The binder, a nanobody, covers a largely helical surface of barrier-to-autointegration factor from Protostomia, together with neighbouring loops and the end of the chain. All structures and outcomes here come from prediction, with no binding measured.

Target sequence: MSYNNPTTSQKHRDFTSEPMRNKSVNALPGVGGVLGERLKTSGYSKAKNVLGEYLVRDENKASFQGWMKDQVGANQKQSGDTYNSLQEYQRNFL

Starting nanobody: QVQLVESGGGSVQAGGSLRLSCAASGSIDSFLFMGWFRQAPGKEREGVAALHIEDGITYYANSVKGRFTVSLDNAKNTVYLQMNSLKPEDTALYYCAAFQQLEGGKKSPSPNSYWGQGTQVTVSA

Folding the sequences together gives this model.
Amino acid sequence: MSYNNPTTSQKHRDFTSEPMRNKSVNALPGVGGVLGERLKTSGYSKAKNVLGEYLVRDENKASFQGWMKDQVGANQKQSGDTYNSLQEYQRNFL
Amino acid sequence: QVQLVESGGGSVQAGGSLRLSCAASGSIDSFLFMGWFRQAPGKEREGVAALHIEDGITYYANSVKGRFTVSLDNAKNTVYLQMNSLKPEDTALYYCAAFQQLEGGKKSPSPNSYWGQGTQVTVSA
Repeated sequence: MSYNNPTTSQKHRDFTSEPMRNKSVNALPGVGGVLGERLKTSGYSKAKNVLGEYLVRDENKASFQGWMKDQVGANQKQSGDTYNSLQEYQRNFL
Repeated sequence: QVQLVESGGGSVQAGGSLRLSCAASGSIDSFLFMGWFRQAPGKEREGVAALHIEDGITYYANSVKGRFTVSLDNAKNTVYLQMNSLKPEDTALYYCAAFQQLEGGKKSPSPNSYWGQGTQVTVSA
């Protein structure tokens, strides 16, 4: 039985429910195999590296989405899912 | 609890340099990130630079890449922001921030972000 929150996925709930520590960038909601490899090639192998880029954009969704689009070609849904997960993570753990 | 004290702000002409310091009152080893944020009058606060404490990896806002450098002196529990090639657009109140990760999540109602009171940087044309 899945946890039913109509605005979140299971991946989102998994990511935001515990400290990220050294999890792969692929653990981020919105980051699948293709984006994950692009992020790793660009120097962002861990979720915490993307969190660092989120923090310097001060929770600004448009700025973060622009960065992710420019860096690895993420679309609005992909970067939005990633942003939302990092925002929730920050609220829960930072 | 850790307290953060910024210093090094001041007035400079465009093209000049300043070095900001953020001294922590205790060990910073438990922080995930430390960094710098700024707010100009009438604008939203924005991130400037951050440093991951454990591995030293640094992150920069696009507007400051190549001009600003964040660094850490762990022995002094101090983070620095070297600001070169300053522009009038860099004029702002600069804040140091540190982010501690909660192991238990929602266990504590207190935020684990710590903020200094800010140091003013003014860059004239």

Residues are numbered sequentially along each chain, without an antibody scheme. Every mutation is in the binder, and each candidate is built on and compared with the running best.

How would affinity compare if the starting design differed only by p.Gln100Leu, at a CDR3 residue that grazes target Phe93 and Leu94? Predicted affinity is higher, and this becomes the running best. Leucine brushes the same residues just as lightly, so contacts do not explain the gain, though a nonpolar side chain may suit these hydrophobic neighbours.

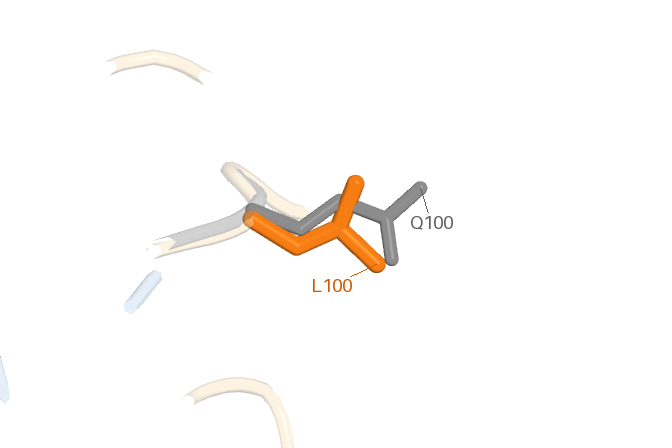
The site of p.Gln100Leu, with no target residue near enough to draw; close-ups show old side chains in gray, new ones in orange and target residues in blue. Only one of the repeated predictions is pictured each time, with dashes for its possible hydrogen bonds; the text follows the consensus of the predictions, so the two can differ.

What do p.Glu54Tyr and p.Phe99Tyr do to complex formation, given that Glu54 in CDR2 skims target Lys48 and Phe99 in CDR3 skims target Leu55 and Gln90? Complex formation is predicted to be disfavoured, and both are dropped. Tyr54 makes no lasting contact, Tyr99 packs against target Leu55 and Leu94, and binder Asn112 loses its hydrogen bond to the Leu94 backbone. That loss, or removing an acid near a lysine, may outweigh the packing.

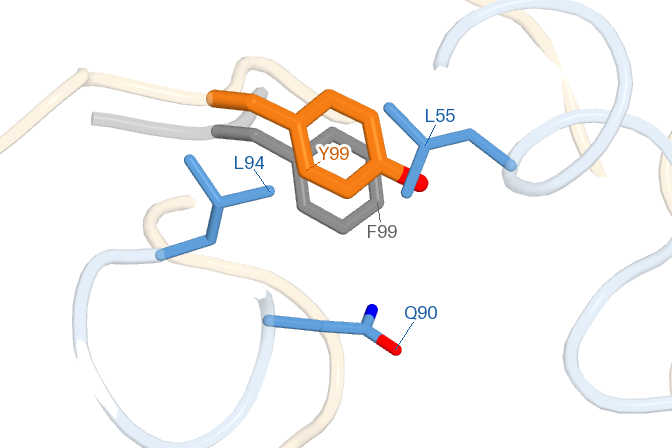
The p.Phe99Tyr mutation beside target Leu55, Gln90 and Leu94.

How do p.Tyr59Thr and p.Gly105Arg change affinity? Tyr59 in CDR2 hydrogen-bonds to target Asn49 and lies across Asn49, Gly52, Glu53 and Val56, while Gly105 in CDR3 hardly reaches target Phe93. They probably leave it unchanged, and neither is kept. Thr59 retains Gly52 and Val56 and hydrogen-bonds to Glu53. Arg105 bonds to target Asn92 and the Thr16 backbone, and binder Lys106 engages target Arg91, Asn92 and Leu94, although binder Asn112 loses its Leu94 bond. Gains and losses may cancel.

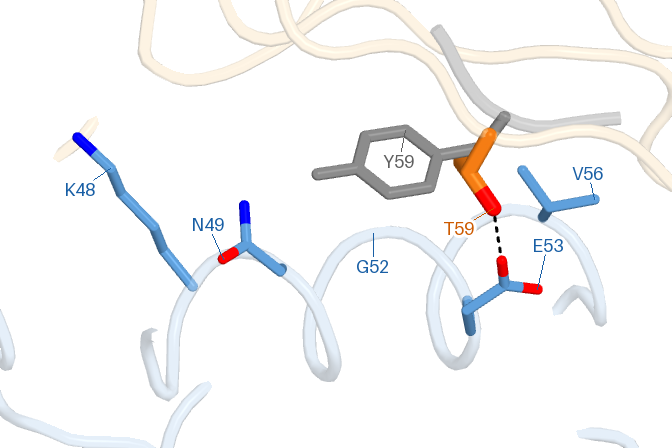
The p.Tyr59Thr mutation beside target Asn49, Gly52, Glu53 and Val56.

Can p.Lys107Pro, at a CDR3 residue with no stable target contact, out-bind the running best? No, it is predicted to fall far short and is discarded. The model cannot place this binder reliably. Proline restricts the backbone and may distort the loop.

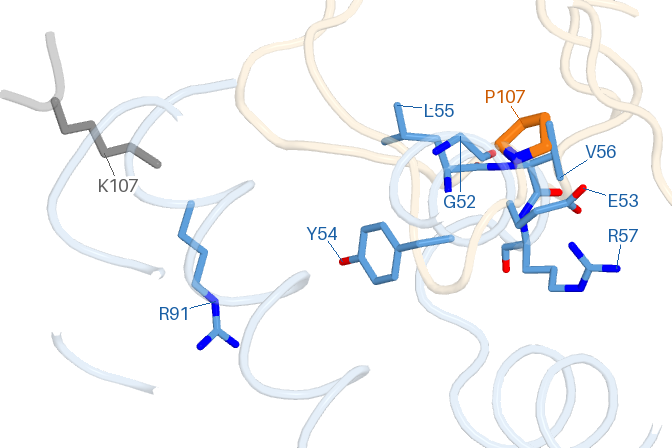
The p.Lys107Pro variant laid onto the earlier pose, with target Gly52 through Arg57 and Arg91.

What happens to predicted affinity with p.Leu100His, where leucine lightly touches target Phe93 and Leu94? It falls, so leucine stays. Histidine makes the same faint contacts, leaving the cause unclear, but both polar residues seen here fare worse than leucine.

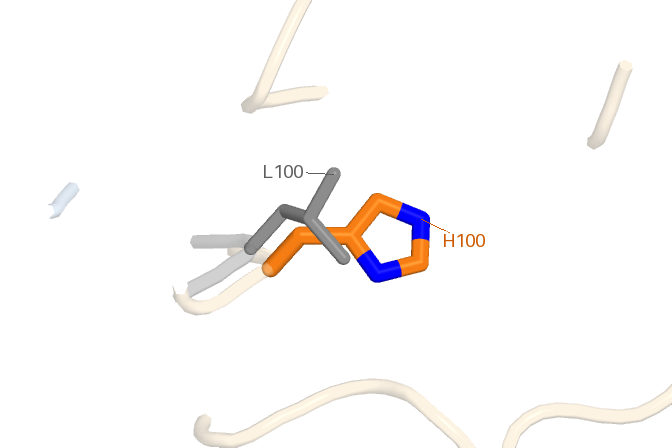
The site of p.Leu100His, with no target residue near enough to draw.

Imagine a candidate differing only by p.Gln101Glu, at a CDR3 residue that hydrogen-bonds to target Tyr89: how would it compare? Its predicted affinity is higher, and it becomes the running best. Glutamate keeps that bond and adds packing against target Leu94. A carboxylate may accept the tyrosine's hydrogen bond more strongly, and could also suit nearby target Arg21.

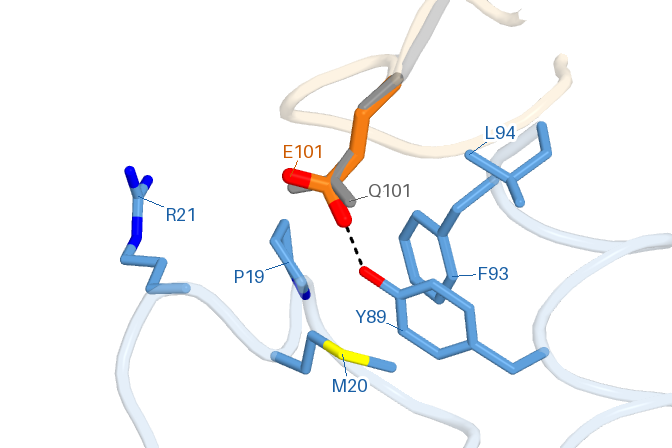
The p.Gln101Glu mutation among target Pro19, Met20, Arg21, Tyr89, Phe93 and Leu94.

What is the effect on complex formation of p.Leu32Phe and p.Gly105Pro, when Leu32 in CDR1 only brushes target Leu51 and Leu94, and Gly105 brushes target Asn92 and Phe93? It is predicted to be favoured, and both carry forward. Phe32 packs against target Met20, Lys48 and Leu51, and Pro105 against Phe93. Binder Glu101 gains packing on target Tyr89 and a hydrogen bond to the Met20 backbone. Both rings plausibly fill nonpolar gaps, but their contributions cannot be separated.

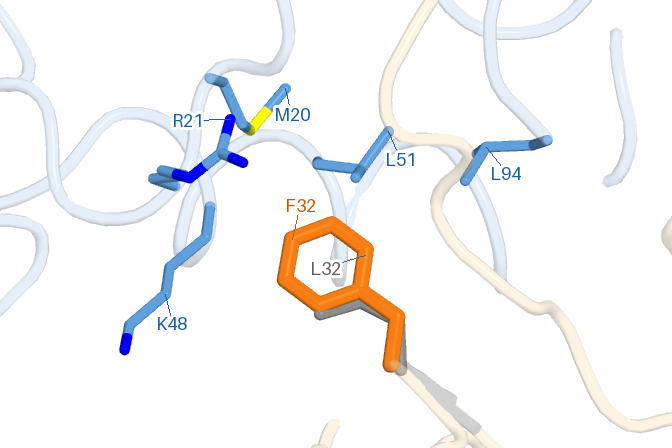
The p.Leu32Phe mutation among target Met20, Arg21, Lys48, Leu51 and Leu94.

How does affinity respond to p.Leu102Ala, at a CDR3 residue that packs on target Phe93 and shares a backbone hydrogen bond with it? It is predicted to stay about level, so the running best stands. Alanine preserves both interactions, and binder Asn62 gains a hydrogen bond to target Arg57. The backbone seems to matter more here than side-chain length.

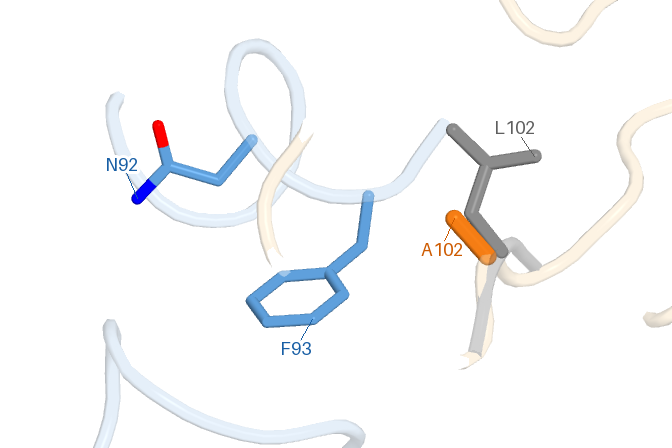
The p.Leu102Ala mutation beside target Asn92 and Phe93.

Can p.Leu102Ala combined with p.Ser113Thr out-bind the running best? Leu102 holds target Phe93 as before, and Ser113 in CDR3 just grazes target Leu94. Yes, it is predicted to, and both are adopted. Ala102 keeps its contacts, Thr113 still only grazes Leu94, and binder Asn112 loses a hydrogen bond to the Phe93 backbone. Since alanine alone ties, threonine probably makes the difference, though the contacts do not show how.

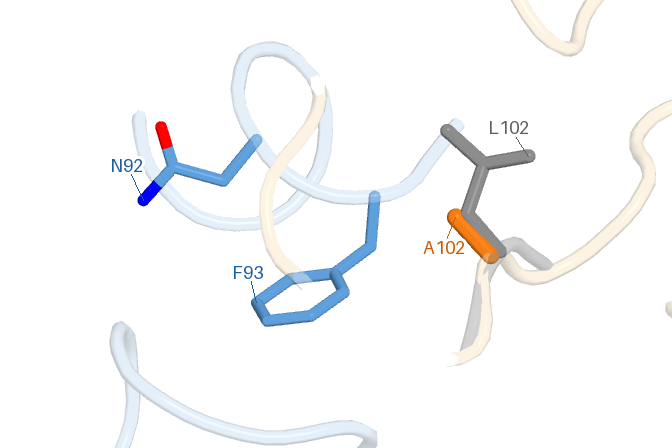
The p.Leu102Ala mutation in this paired candidate, beside target Asn92 and Phe93.

Where does predicted affinity go with p.Phe33Val, which replaces a CDR1 ring resting on target Leu51, Gly52 and Leu55? It holds roughly steady, and phenylalanine remains. Valine reaches only Leu55, but binder His52 gains a hydrogen bond to the target Lys48 backbone, and binder Glu54 forms a salt bridge with that lysine. These may offset the lost packing.

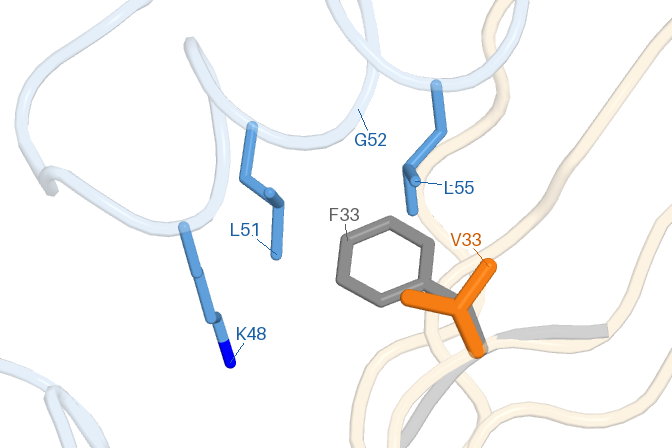
The p.Phe33Val mutation facing target Lys48, Leu51, Gly52 and Leu55.

How would a version with p.Phe99Ala and p.Ala102Phe compare? Phe99 by now packs against target Leu55 and Leu94, and Ala102 has its backbone bond and packing with target Phe93. Predicted affinity is much lower, and the pair is rejected. Ala99 loses steady contact, while Phe102 keeps the same interactions. Binder Phe32 gains target Leu94, and binder His52 bonds to the target Lys48 backbone. Lost hydrophobic packing at 99 is a plausible cause, but neither mutation is tested alone.

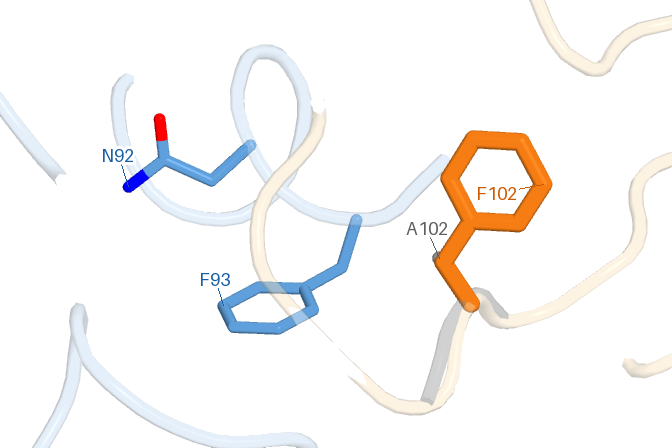
The p.Ala102Phe mutation beside target Asn92 and Phe93.

What does p.Tyr59Asn do to complex formation, replacing the ring that bonds to target Asn49 and also covers Gly52, Glu53 and Val56? Complex formation is predicted to be disfavoured, so tyrosine stays. Asparagine packs on Gly52 and Glu53 and hydrogen-bonds to the latter, but loses Asn49 and Val56. It is probably too short to span this stretch of helix.

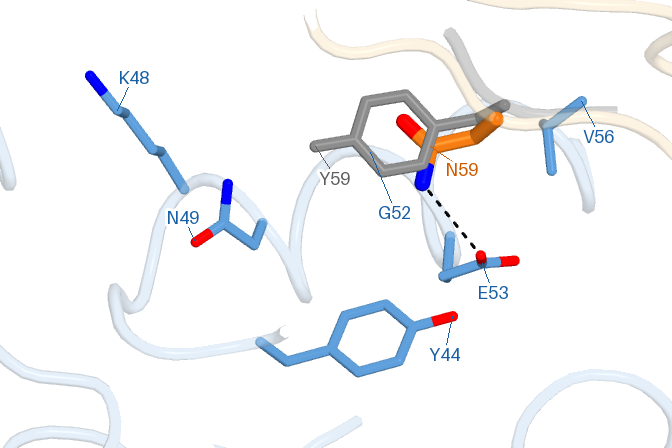
The p.Tyr59Asn mutation beside target Asn49, Gly52, Glu53 and Val56.

How does p.Phe33Ser, at the ring against target Leu51, Gly52 and Leu55, change affinity? It is predicted to lower it sharply and is set aside. No dependable pose emerges. Since valine is tolerated, this patch seems to need a nonpolar partner, which serine cannot provide.

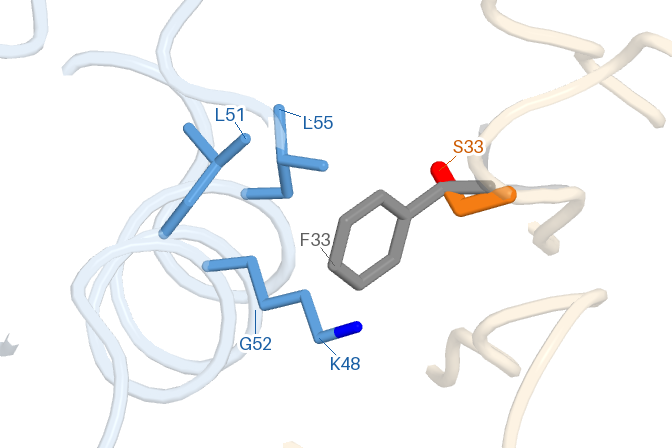
The p.Phe33Ser variant laid onto the earlier pose, with target Lys48, Leu51, Gly52 and Leu55.

Can p.Phe32Glu with p.Leu100Trp out-bind the running best, in which Phe32 packs on target Met20, Lys48 and Leu51, and Leu100 skims target Phe93 and Leu94? No, the prediction falls far short, and neither is kept. The binder's placement becomes uncertain. A charge against nonpolar residues, crowding by tryptophan, or both could be responsible.

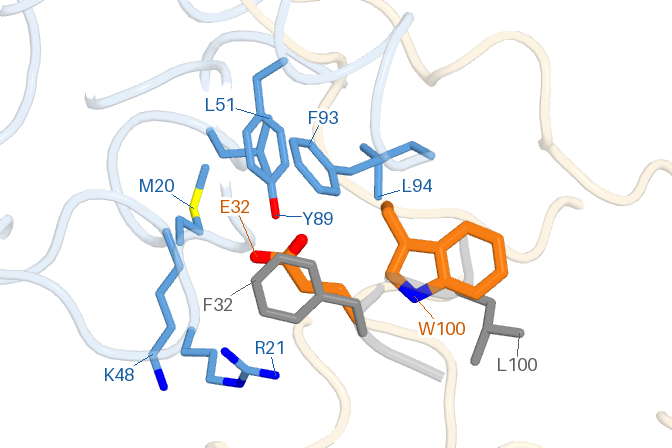
The p.Phe32Glu and p.Leu100Trp variant laid onto the earlier pose, with target Met20, Lys48, Leu51, Phe93 and Leu94.

What becomes of predicted affinity with p.Tyr59Met, again at the tyrosine spanning target Asn49, Gly52, Glu53 and Val56? It falls steeply, and tyrosine is retained. Methionine touches only Gly52 and Glu53, although binder His52 gains a bond to the target Lys48 backbone. Unlike threonine and asparagine, it forms no substitute hydrogen bond, which may explain the larger loss.

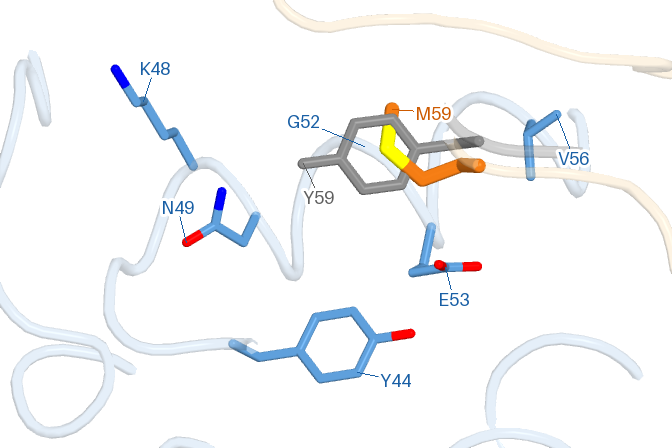
The p.Tyr59Met mutation beside target Asn49, Gly52, Glu53 and Val56.

Suppose a candidate carries p.Phe33Trp and p.Leu100Phe, altering the ring on target Leu51, Gly52 and Leu55 and the leucine near target Phe93 and Leu94: how would it compare? Its predicted affinity is far lower, and both are dropped. The model finds no convincing arrangement. Each mutation adds bulk, so crowding is plausible at either site.

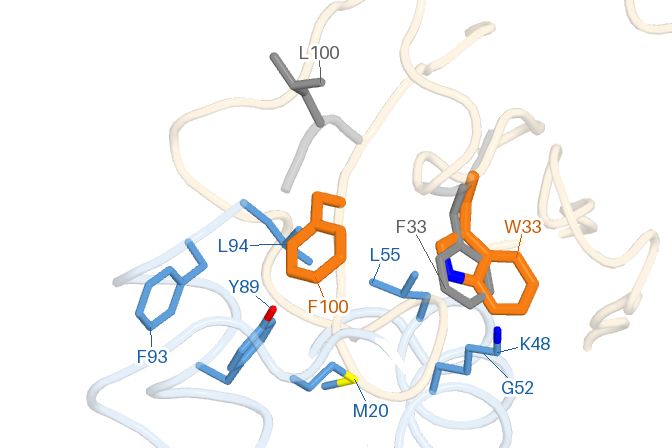
The p.Phe33Trp and p.Leu100Phe variant laid onto the earlier pose, with target Gly52, Leu55, Phe93 and Leu94.

What does p.Pro109Gly, at a CDR3 residue without lasting target contact, mean for complex formation? It is predicted to be favoured, and the candidate becomes the running best. Glycine makes no steady contact either, so any explanation is indirect: a freer backbone may help the loop settle.

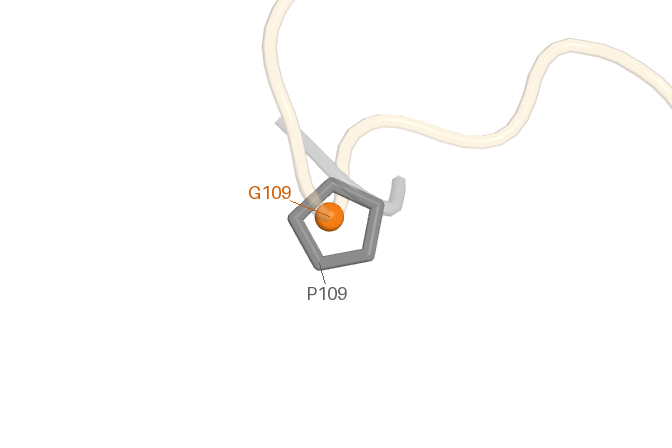
The site of p.Pro109Gly, with no target residue near enough to draw.

That candidate is the best overall, with a confidently modelled interface and much higher predicted affinity than the start. It carries p.Leu32Phe, p.Gln100Leu, p.Gln101Glu, p.Leu102Ala, p.Gly105Pro, p.Pro109Gly and p.Ser113Thr.

Final nanobody: QVQLVESGGGSVQAGGSLRLSCAASGSIDSFFFMGWFRQAPGKEREGVAALHIEDGITYYANSVKGRFTVSLDNAKNTVYLQMNSLKPEDTALYYCAAFLEAEGPKKSGSPNTYWGQGTQVTVSA

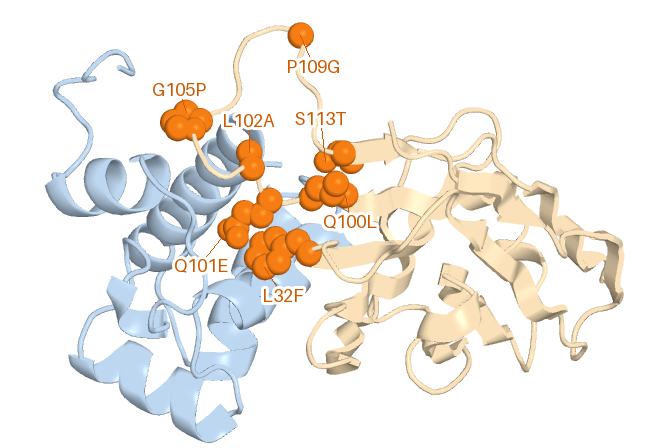
The whole final complex, with the target pale blue, the binder pale orange and side chains that differ from the start as orange spheres.

What, then, does this target want from a binder? The predictions favour nonpolar cover over target Met20, Leu51, Leu55 and Leu94, supplied by phenylalanines at binder positions 32, 33 and 99, with valine tolerated at 33. Tyrosine at 59 spans the helix and bonds to target Asn49. Glutamate at 101 bonds to target Tyr89 and the Met20 backbone.

Along target Asn92 to Leu94, the final model uses backbone hydrogen bonds from binder Ala102 and Lys106, plus packing from Pro105 and Asn112. Salt bridges from binder Arg45 to target Asp58 and binder Glu103 to target Arg21 persist, though neither is tested by mutation. Leu100, Gly109 and probably Thr113 are favoured despite little or no contact.

The predictions argue against serine at 33, asparagine or methionine at 59, histidine at 100 and proline at 107. More tentatively, because these appear only in pairs, they discourage an acid at 32, tryptophan at 33, alanine at 99 and large aromatic rings at 100.